# Reading the interface between a minibinder and an RNA-binding protein

The surface covered by this binder centers on a helix of an RNA-binding protein from Cryobacterium. Glutamates lie at one end, leucines and an alanine form a nonpolar middle, and small residues lead into a loop. Beside it sit a proline in another loop and a histidine on a second helix.

Target sequence: MHAEITTLPPLVFGEPGEFRELMVALVMSGAKTGSSNLRVAYEMTGEALPEAGSRYALVDSGDFRVAVIEVLEVVETTAAEATLELARHESPTLEHWRTVHRDYWETLVPAIRTYLDDPDWQLTDAEPVISKVFRVV

Starting minibinder, 82 residues: GYPKHARRMAELLDNGIIPSDKEIDDFVKELKEIHGLSEDDYKQLKKIVMLFAKNPEHYNMQFSDFKEFYEFLLLVIEALKK

Backbone model:
């Protein structure tokens, strides 16, 4: 099990620092069981979409691989359509989930405009979102 | 009401005061004893409490008051015990 952790794709929450450490701690405790990103963000970075059964190495701020994460379910949704049930994997309320993700995804807009060659592209609540539901192995 | 150290934490956090390391440690040890946490679970809970209590930006983004934080910590404890 742990021998394969060095070859798994990384699961990384933001830049090194207290936010990443908080996210890592919440995942390690079992209190955080989900992660969401725009479909276009996966496309832009060339990152493979998650699939049920896929495994990742959870990465801390020291770049150590501290746990194996297994995807249980992948949900395609939008900010407008996201349910509380889905959002509660990573946020206390649907409103918090939407605010945190909109704020983060807005920072990506310049890169997305470049990727799509569309300088007028804007983030809306209808943009496709890929959510993974997971557990620590 | 809250146990002694939880009440102290509520006073501090609801008034926007960053608790000291000792105040946090007393609070988490109280939770450890009340909920019968293992040493490993206690260490994980302490890390989470420290990361929220020492970082008002993260705390205030997620919690409106200490009651919400305390209820969240009960969910963390339940997750740790699984």
């Amino acid at each position: 099990m742990h021998a394969e952790i060095t070859t798994l794709p990384p699961l990384v929450f933001g830049e090194p620092g207290e936010f990443r450490e908080l996210m890592v701690a919440l995942v390690m405790s079992g209190a955080k069981t989900g992660s969401s990103n725009l479909r276009v963000a996966y496309e832009m970075t060339g990152e493979a979409l998650p699939e049920a059964g896929s495994r990742y190495a959870l990465v801390d701020s020291g770049d150590f691989r501290v746990a194996v994460i297994e995807v249980l379910e992948v949900v395609e949704t939008t900010a407008a359509e996201a349910t509380l049930e889905l959002a509660r994997h990573e946020s206390p309320t649907l409103e918090h989930w939407r605010t945190v993700h909109r704020d983060y995804w807005e920072t990506l807009v310049p890169a997305i405009r470049t990727y799509l060659d569309d300088p007028d592209w804007q983030l809306t609540d209808a943009e496709p979102v890929i959510s993974k539901v997971f557990r620590v192995v | 009401g809250y146990p002694k150290h939880a009440r102290r934490m509520a006073e501090l956090l609801d008034n926007g005061i960053i608790p000291s390391d000792k105040e946090i440690d007393d609070f988490v040890k109280e939770l450890k004893e009340i909920h019968g946490l293992s040493e490993d679970d206690y260490k994980q809970l302490k890390k989470i409490v420290m990361l929220f209590a020492k970082n008002p930006e993260h705390y205030n983004m997620q919690f409106s008051d200490f009651k919400e934080f305390y209820e969240f910590l009960l969910l963390v404890i339940e997750a740790l015990k699984k």

All structures and binding effects here are computed rather than measured.

At the start, binder helix 3 lays Ile48, Leu51 and Phe52 across the target's Leu22, Ala25 and Leu26, while its Lys47 forms a salt bridge with target Glu21. Helix 4 reaches target Phe19, Leu22, Pro92 and His96, and helix 5 covers target Leu26, Ser29 and Gly30.

Each trial edits the baseline, meaning the best design so far. Residues belong to the binder unless marked as the target's.

## The target's central helix and the loop beyond

Problem: In trial 1, what follows from Ile48→Val and Phe52→Tyr in helix 3, with Asn55→Lys in the next loop?

Solution: The calculation strongly disfavors them, so the baseline stays. The binder sits differently: Val48 keeps target Ala25 but loses Leu26, and Tyr52 trades packing against target Leu22 for a hydrogen bond to target Glu21. Lys55 loses a faint contact with target Glu18. Poorer coverage of the leucines may be the cost.

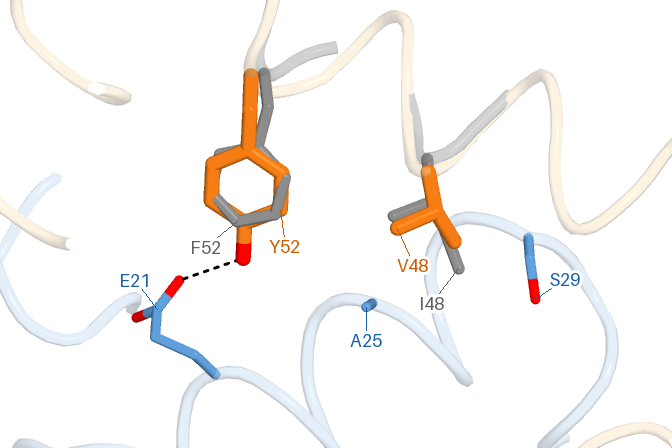
Ile48→Val and Phe52→Tyr near target Glu21, Ala25 and Ser29, with the old binder laid onto the new pose, old side chains gray, new ones orange and target residues blue. Each close-up shows one of several predicted models, with close polar atoms joined by dashes; the text follows the consensus of the predictions, so the two can differ.

Problem: Trial 2 makes Phe72→Trp and Val76→Thr in helix 5. How does the design respond?

Solution: The pair is predicted to impair binding severely and is dropped. In the baseline, Phe72 rests on target Leu26 and Val76 grazes target Ser29 and Ala31. The variant cannot be placed reliably, so its contacts offer no explanation.

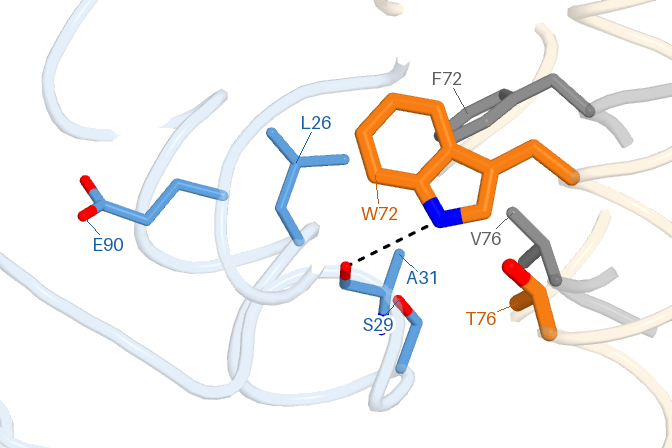
Phe72→Trp and Val76→Thr beside target Leu26, Ser29 and Ala31.

Problem: What do Gln44→Leu in helix 3 and Ala79→Ser in helix 5 do in trial 3?

Solution: The modelled interaction gets stronger, and both edits enter the baseline. Where Gln44 only brushes target Met28 and Ser29, Leu44 packs against both and against target Ala25. Ser79 keeps the contact with target Gly30, and the unedited Asn55 gains a hydrogen bond to target Glu18. Leucine plausibly suits this largely nonpolar patch better than a polar amide does, although neither edit is tested alone.

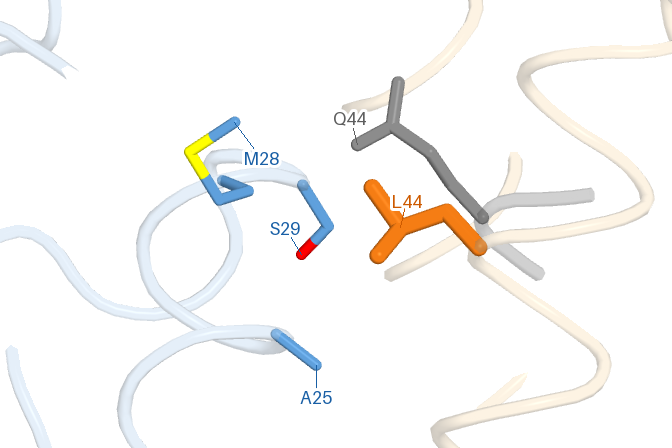
Gln44→Leu beside target Ala25, Met28 and Ser29.

## The histidine flank and the acidic end

Problem: Trial 4 combines Phe52→Gly in helix 3 with Met61→Trp and Gln62→Thr in helix 4. What is the effect?

Solution: By the model, this variant is far less likely to bind, and it is set aside. Trp61 packs against target Leu26 and His96, where methionine only skims target His96 and Val100. However, Thr62 loosens the contact with target His96, and Gly52 loses target Leu22. Glycine removes a nonpolar side chain and tends to destabilize helices, which may outweigh the added packing.

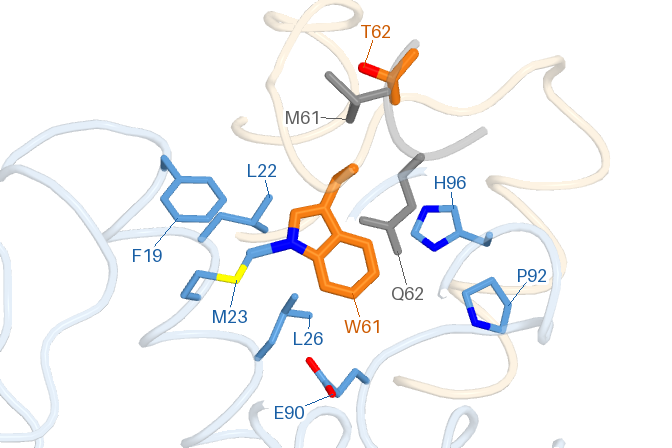
Met61→Trp and Gln62→Thr near target Leu26, Pro92 and His96, with the old binder laid onto the new pose.

Problem: How do Leu51→Asn, Asn55→Phe and Gln62→Ala fare in trial 5?

Solution: They are computed to be highly unfavorable and are discarded. No dependable bound arrangement emerges. The edits replace the leucine lying against target Glu18, Glu21 and Leu22, the amide bonded to target Glu18, and the glutamine on target His96. Any of these losses could matter.

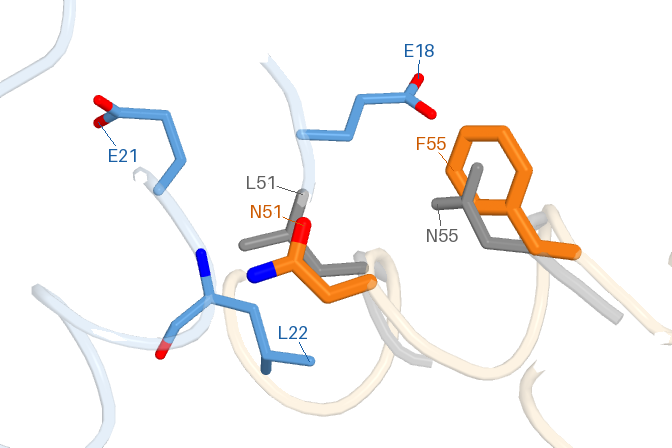
Leu51→Asn and Asn55→Phe near target Glu18, Glu21 and Leu22, with the variant laid onto the earlier pose.

Problem: Trial 6 pairs Lys47→Tyr in helix 3 with Ser79→Asn in helix 5. Which way does the prediction go?

Solution: The modelled interaction gets much weaker, and the baseline stands. The binder's placement becomes uncertain. Neutral tyrosine cannot reproduce the salt bridge to target Glu21, and asparagine may fit less easily than serine against target Gly30.

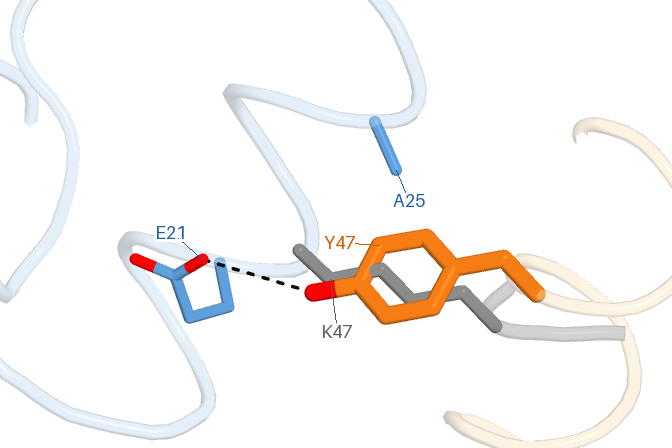
Lys47→Tyr beside target Glu21 and Ala25.

Problem: What comes of Phe52→Tyr with Gln62→His in trial 7?

Solution: Predicted binding is about the same, and the edits are not kept. Tyr52 lies on target Leu22 as phenylalanine does. His62 only grazes target Pro92 and His96, a lighter contact with the latter than glutamine makes, while Met61 gains packing on target Val100. Tyrosine can thus be accommodated at 52, suggesting that trial 1 reflects its companion edits or its different baseline.

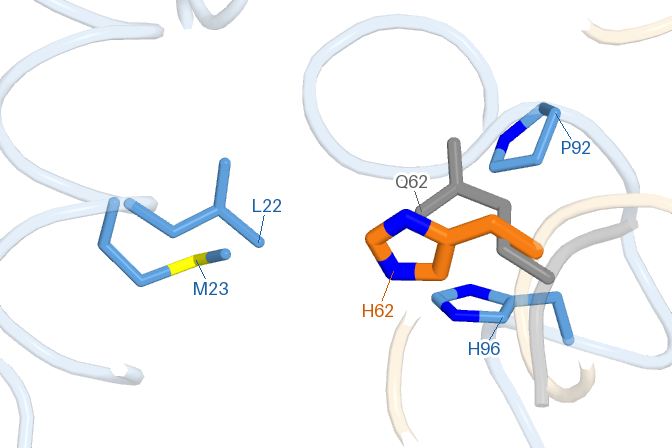
Gln62→His near target Pro92 and His96.

## Both ends of the central helix

Problem: Trial 8 introduces Leu44→Trp, Asn55→Tyr and Ser79→Leu. What does the added bulk do?

Solution: The set is heavily disfavored by the calculation and is dropped. With no trustworthy complex to inspect, crowding is only a guess. In the baseline, Leu44 already fits against target Ala25, Met28 and Ser29, Asn55 bonds to target Glu18, and Ser79 lies close to target Gly30.

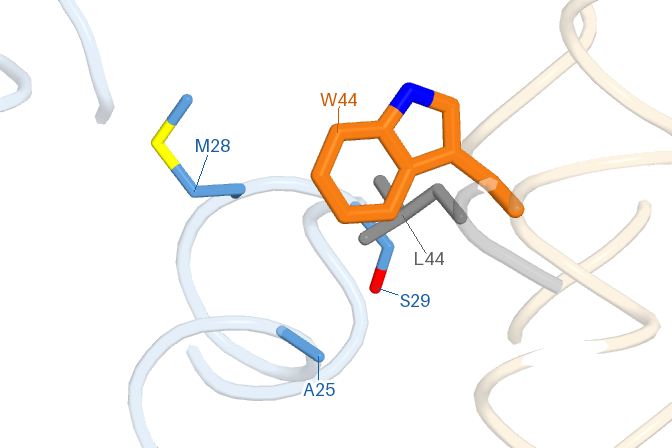
Leu44→Trp beside target Ala25, Met28 and Ser29.

Problem: In trial 9, Lys47→Ala and Leu51→Lys move a positive charge one turn along helix 3. What results?

Solution: The move is predicted to impair binding greatly, so the baseline holds. The variant has no well-defined position on the target. Alanine cannot pair with target Glu21, and lysine at 51, though near the target's glutamates, is probably a poor substitute for leucine against target Leu22.

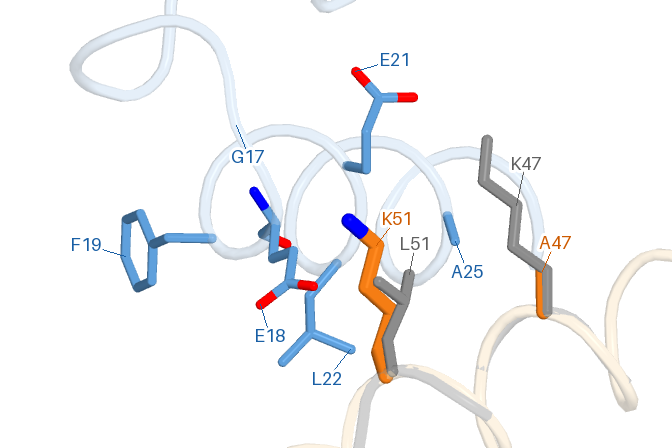
Leu51→Lys and Lys47→Ala near target Glu18, Glu21 and Leu22, with the variant laid onto the earlier pose.

## The surface under binder helices 4 and 5

Problem: Trial 10 revisits Phe72→Trp and Val76→Thr, adding His58→Trp in helix 4. How does this compare with the baseline?

Solution: The calculation has no clear preference, and the baseline remains. Trp58 extends histidine's contact with target Phe19 to target Glu18 and Leu22. Trp72 keeps target Leu26 and adds Ala31, while Thr76, like valine, skims target Ser29 and Ala31. Extra contact need not improve predicted binding. The contrast with trial 2 also shows that the same pair of edits can fare differently in another setting.

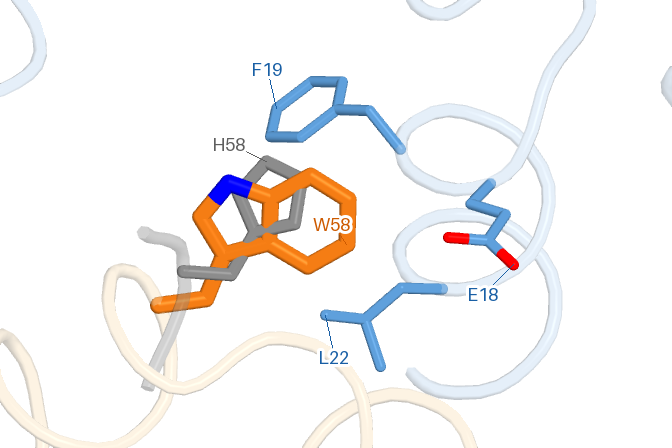
His58→Trp beside target Glu18, Phe19 and Leu22.

Problem: What happens in trial 11, with Gln62→Phe in helix 4 and Phe72→Tyr and Leu80→Met in helix 5?

Solution: These edits are predicted to improve binding, and all three join the baseline. Whereas Gln62 rests on target His96 alone, Phe62 spans target Met23, Leu26, Pro92 and His96. Tyr72 keeps target Leu26 and adds Pro92. Met80 retains the packing on target Ser29 and gains a backbone-to-backbone hydrogen bond with it, and Met61 settles against target Val100. The ring at 62 plausibly buries nonpolar surface between the target's helices, but its share of the gain cannot be separated.

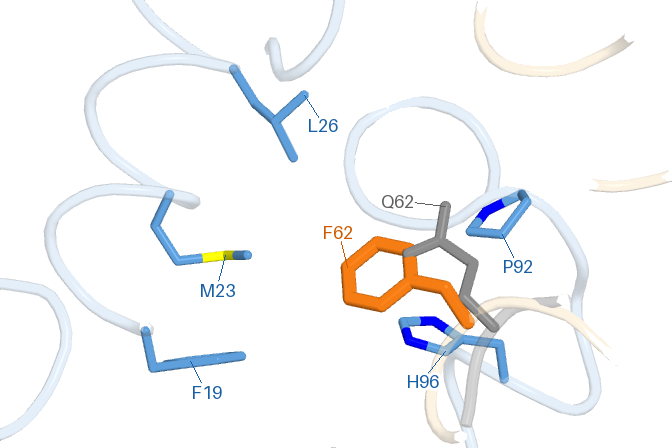
Gln62→Phe among target Met23, Leu26, Pro92 and His96.

Problem: Trial 12 installs aliphatic side chains through His58→Val, Met61→Leu and Tyr72→Val. How are they received?

Solution: The modelled interaction weakens sharply, and none is kept. Val58 gives up target Glu18 and Phe19 and merely brushes Leu22. Leu61 holds target Val100 but loses Phe19, and Val72 holds target Pro92 but loses Leu26. The backbone bond from Met80 to target Ser29 also disappears. The shorter side chains seem to lack the necessary reach.

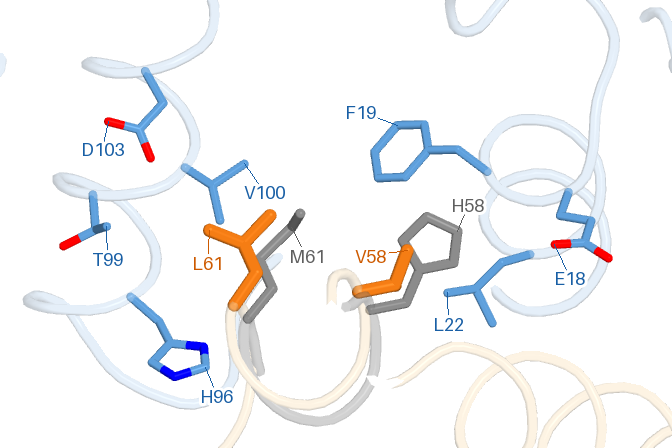
Met61→Leu and His58→Val near target Glu18, Phe19, Leu22 and Val100.

## Around the target's leucines

Problem: Where do Lys47→Leu and Tyr72→Ile take the design in trial 13?

Solution: It becomes much less likely to bind, by the model, so the baseline is retained. No reliable placement is found. Leucine has no charge to offer target Glu21, and isoleucine may be unable to span target Leu26 and Pro92 as the aromatic ring does.

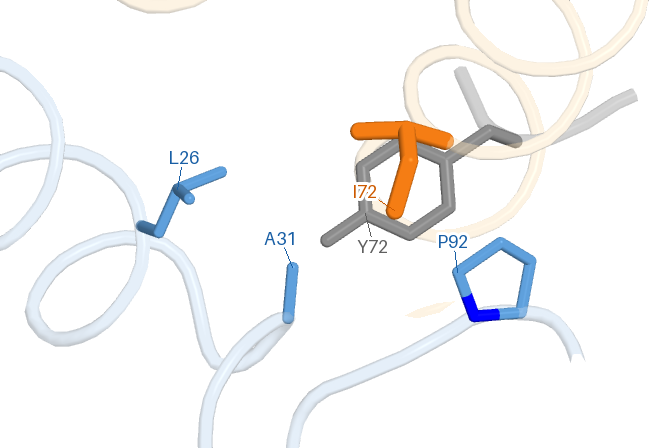
Tyr72→Ile near target Leu26, Ala31 and Pro92.

Problem: Trial 14 makes Ile48→Met and Leu51→Asn, both in helix 3. What does the calculation say?

Solution: It strongly disfavors the pair, which is dropped. The bound geometry is unresolved. Flexible methionine replaces a branched side chain on target Ala25 and Leu26, while asparagine brings a polar amide to the position covering target Leu22. Together with trials 5 and 9, this suggests that 51 should be nonpolar, though it never changes alone.

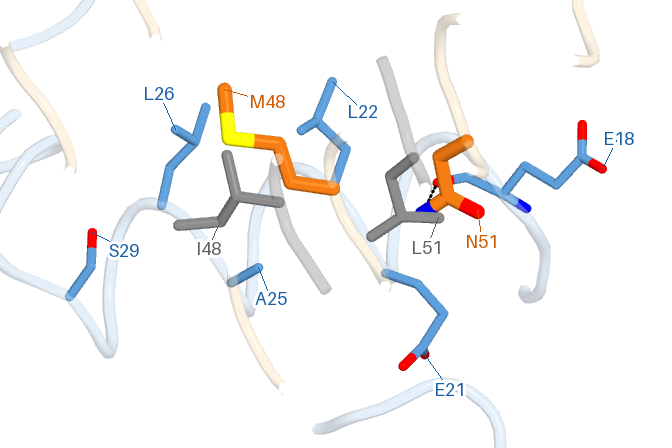
Leu51→Asn and Ile48→Met near target Glu21, Leu22, Ala25 and Leu26.

Problem: What is the combined effect of Ile48→Val, Leu51→Arg and Phe62→Val in trial 15?

Solution: It is computed to be very unfavorable, leaving the baseline in place. The variant finds no convincing seat on the target. Both valines shrink side chains that meet target Leu26, and Val62 probably cannot stretch from target Met23 to His96. Arginine adds charge beside target Leu22, another possible cost.

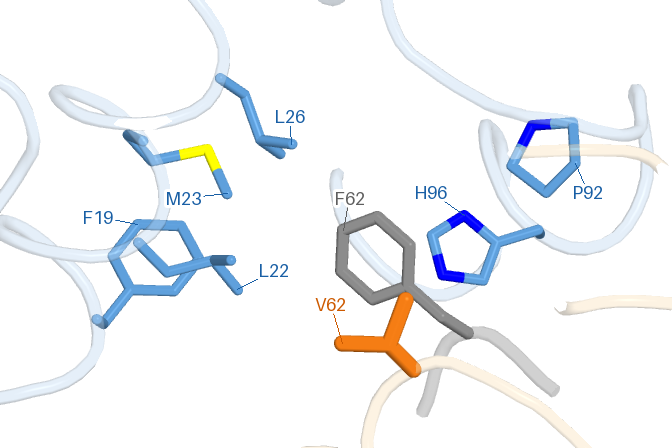
Phe62→Val among target Met23, Leu26, Pro92 and His96.

## The rim and the adjoining core

Problem: Trial 16 tests His58→Phe with the reversal Ser79→Ala. What changes?

Solution: Predicted binding hardly moves, and the baseline is kept. Phe58 retains target Glu18 and Phe19 and adds Leu22, while Ala79 retains target Gly30 but loses Ala31. Elsewhere, Glu68 gains a hydrogen bond to target His96, and Asn55 stops packing against target Glu18. These shifts may cancel, or each may matter little.

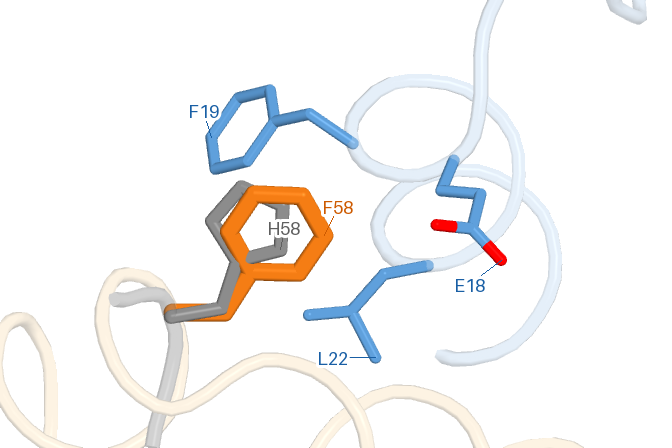
His58→Phe beside target Glu18, Phe19 and Leu22.

Problem: How does trial 17 turn out, with Leu44→Phe, Met80→Leu and the loop edit Phe63→Tyr?

Solution: A large loss of binding is predicted, and the edits are discarded. In the baseline, Leu44 and Met80 both meet target Ser29, and Phe63 lies on target Pro92. The variant's complex is too uncertain to interpret. As in trial 8, an aromatic ring at 44 may be too bulky, but other edits accompany it both times.

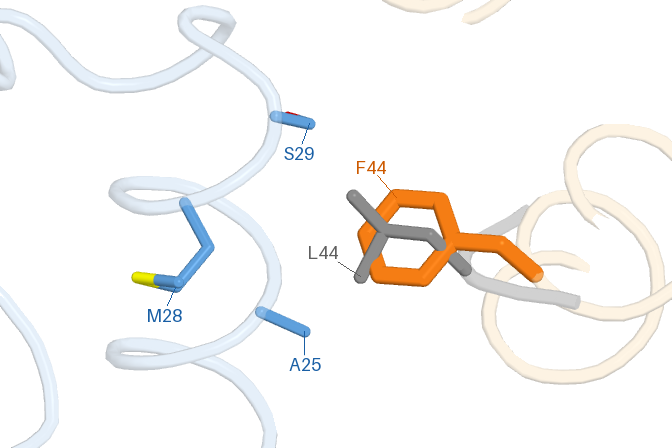
Leu44→Phe beside target Ala25, Met28 and Ser29.

Problem: Trial 18 removes one aromatic side chain and adds another, through Phe52→Leu and Val76→Trp. What is the balance?

Solution: The modelled interaction gets far weaker, so the baseline stays. Leu52 still meets target Leu22, and Trp76 keeps target Ala31 while adding Leu26. Although Glu68 gains a hydrogen bond to target His96, Tyr72 loses target Leu26, Ser79 loses target Gly30, and Met80 loses its backbone bond to target Ser29. The large indole may be displacing its neighbors in helix 5.

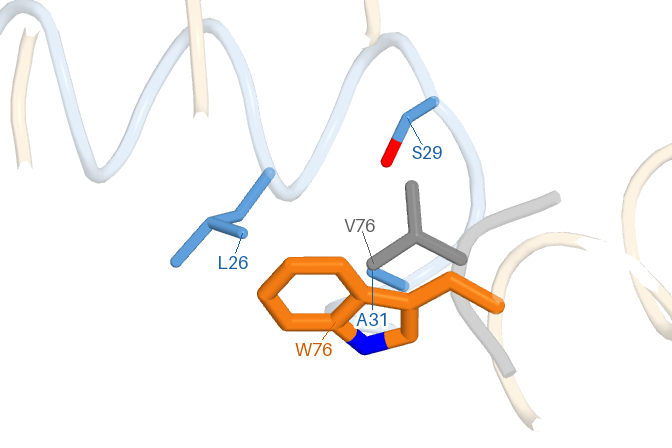
Val76→Trp near target Leu26, Ser29 and Ala31.

Problem: What do Phe52→Trp and His58→Phe bring in trial 19?

Solution: By the model, the variant is about as likely to bind as the baseline, which is retained. Trp52 keeps target Leu22 and adds Leu26, while Phe58 keeps target Glu18 and Phe19 and adds Leu22. Glu68 bonds to target His96, but Tyr72 loses target Leu26 and Asn55 loses its packing on target Glu18. Contact appears mostly to be redistributed.

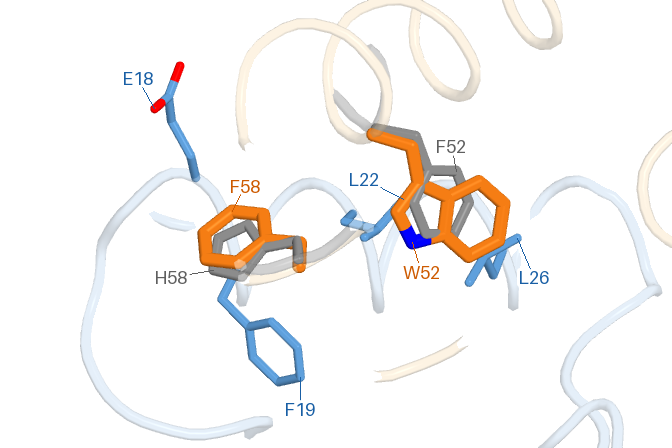
His58→Phe and Phe52→Trp near target Glu18, Phe19, Leu22 and Leu26.

## The whole interface

The best design overall comes from trial 11 and is strongly favored over the start by the calculation, with a confidently predicted interface. It carries Gln44→Leu, Gln62→Phe, Phe72→Tyr, Ala79→Ser and Leu80→Met.

Final sequence: GYPKHARRMAELLDNGIIPSDKEIDDFVKELKEIHGLSEDDYKLLKKIVMLFAKNPEHYNMFFSDFKEFYEYLLLVIESMKK

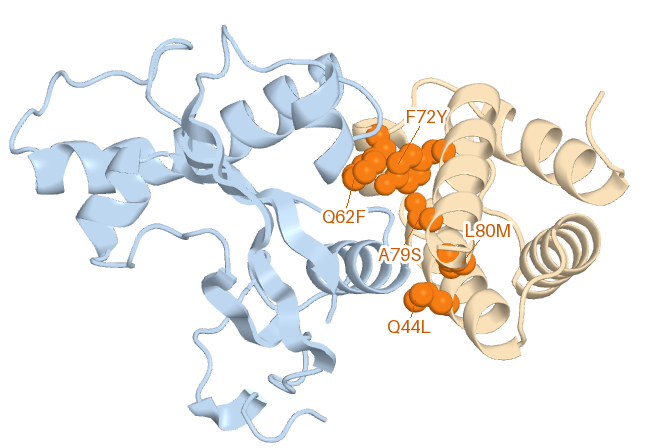
The final complex, with the target pale blue, the binder pale orange and side chains that differ from the start as orange spheres.

Because edits always come in groups, preferences at single positions are inferences. Along the target's central helix, the predictions favor medium-sized nonpolar side chains at binder positions 44, 48 and 51, an aromatic ring at 52 over target Leu22, and Lys47 opposite target Glu21. Toward target Pro92 and His96, they favor Phe62 and Tyr72, both also touching target Leu26, with Met61 reaching target Phe19 and Val100. Around target Ser29 to Ala31, they favor a modest side chain at 76, a small one at 79, and Met80 with its backbone hydrogen bond.

Positions 52 and 58 accept several aromatic side chains without clear predicted gain. The predictions disfavor designs that remove the charge at 47, put polar or charged groups at 51, replace the rings at 52, 58, 62 or 72 with smaller nonaromatic residues, or add large rings at 44 or 76.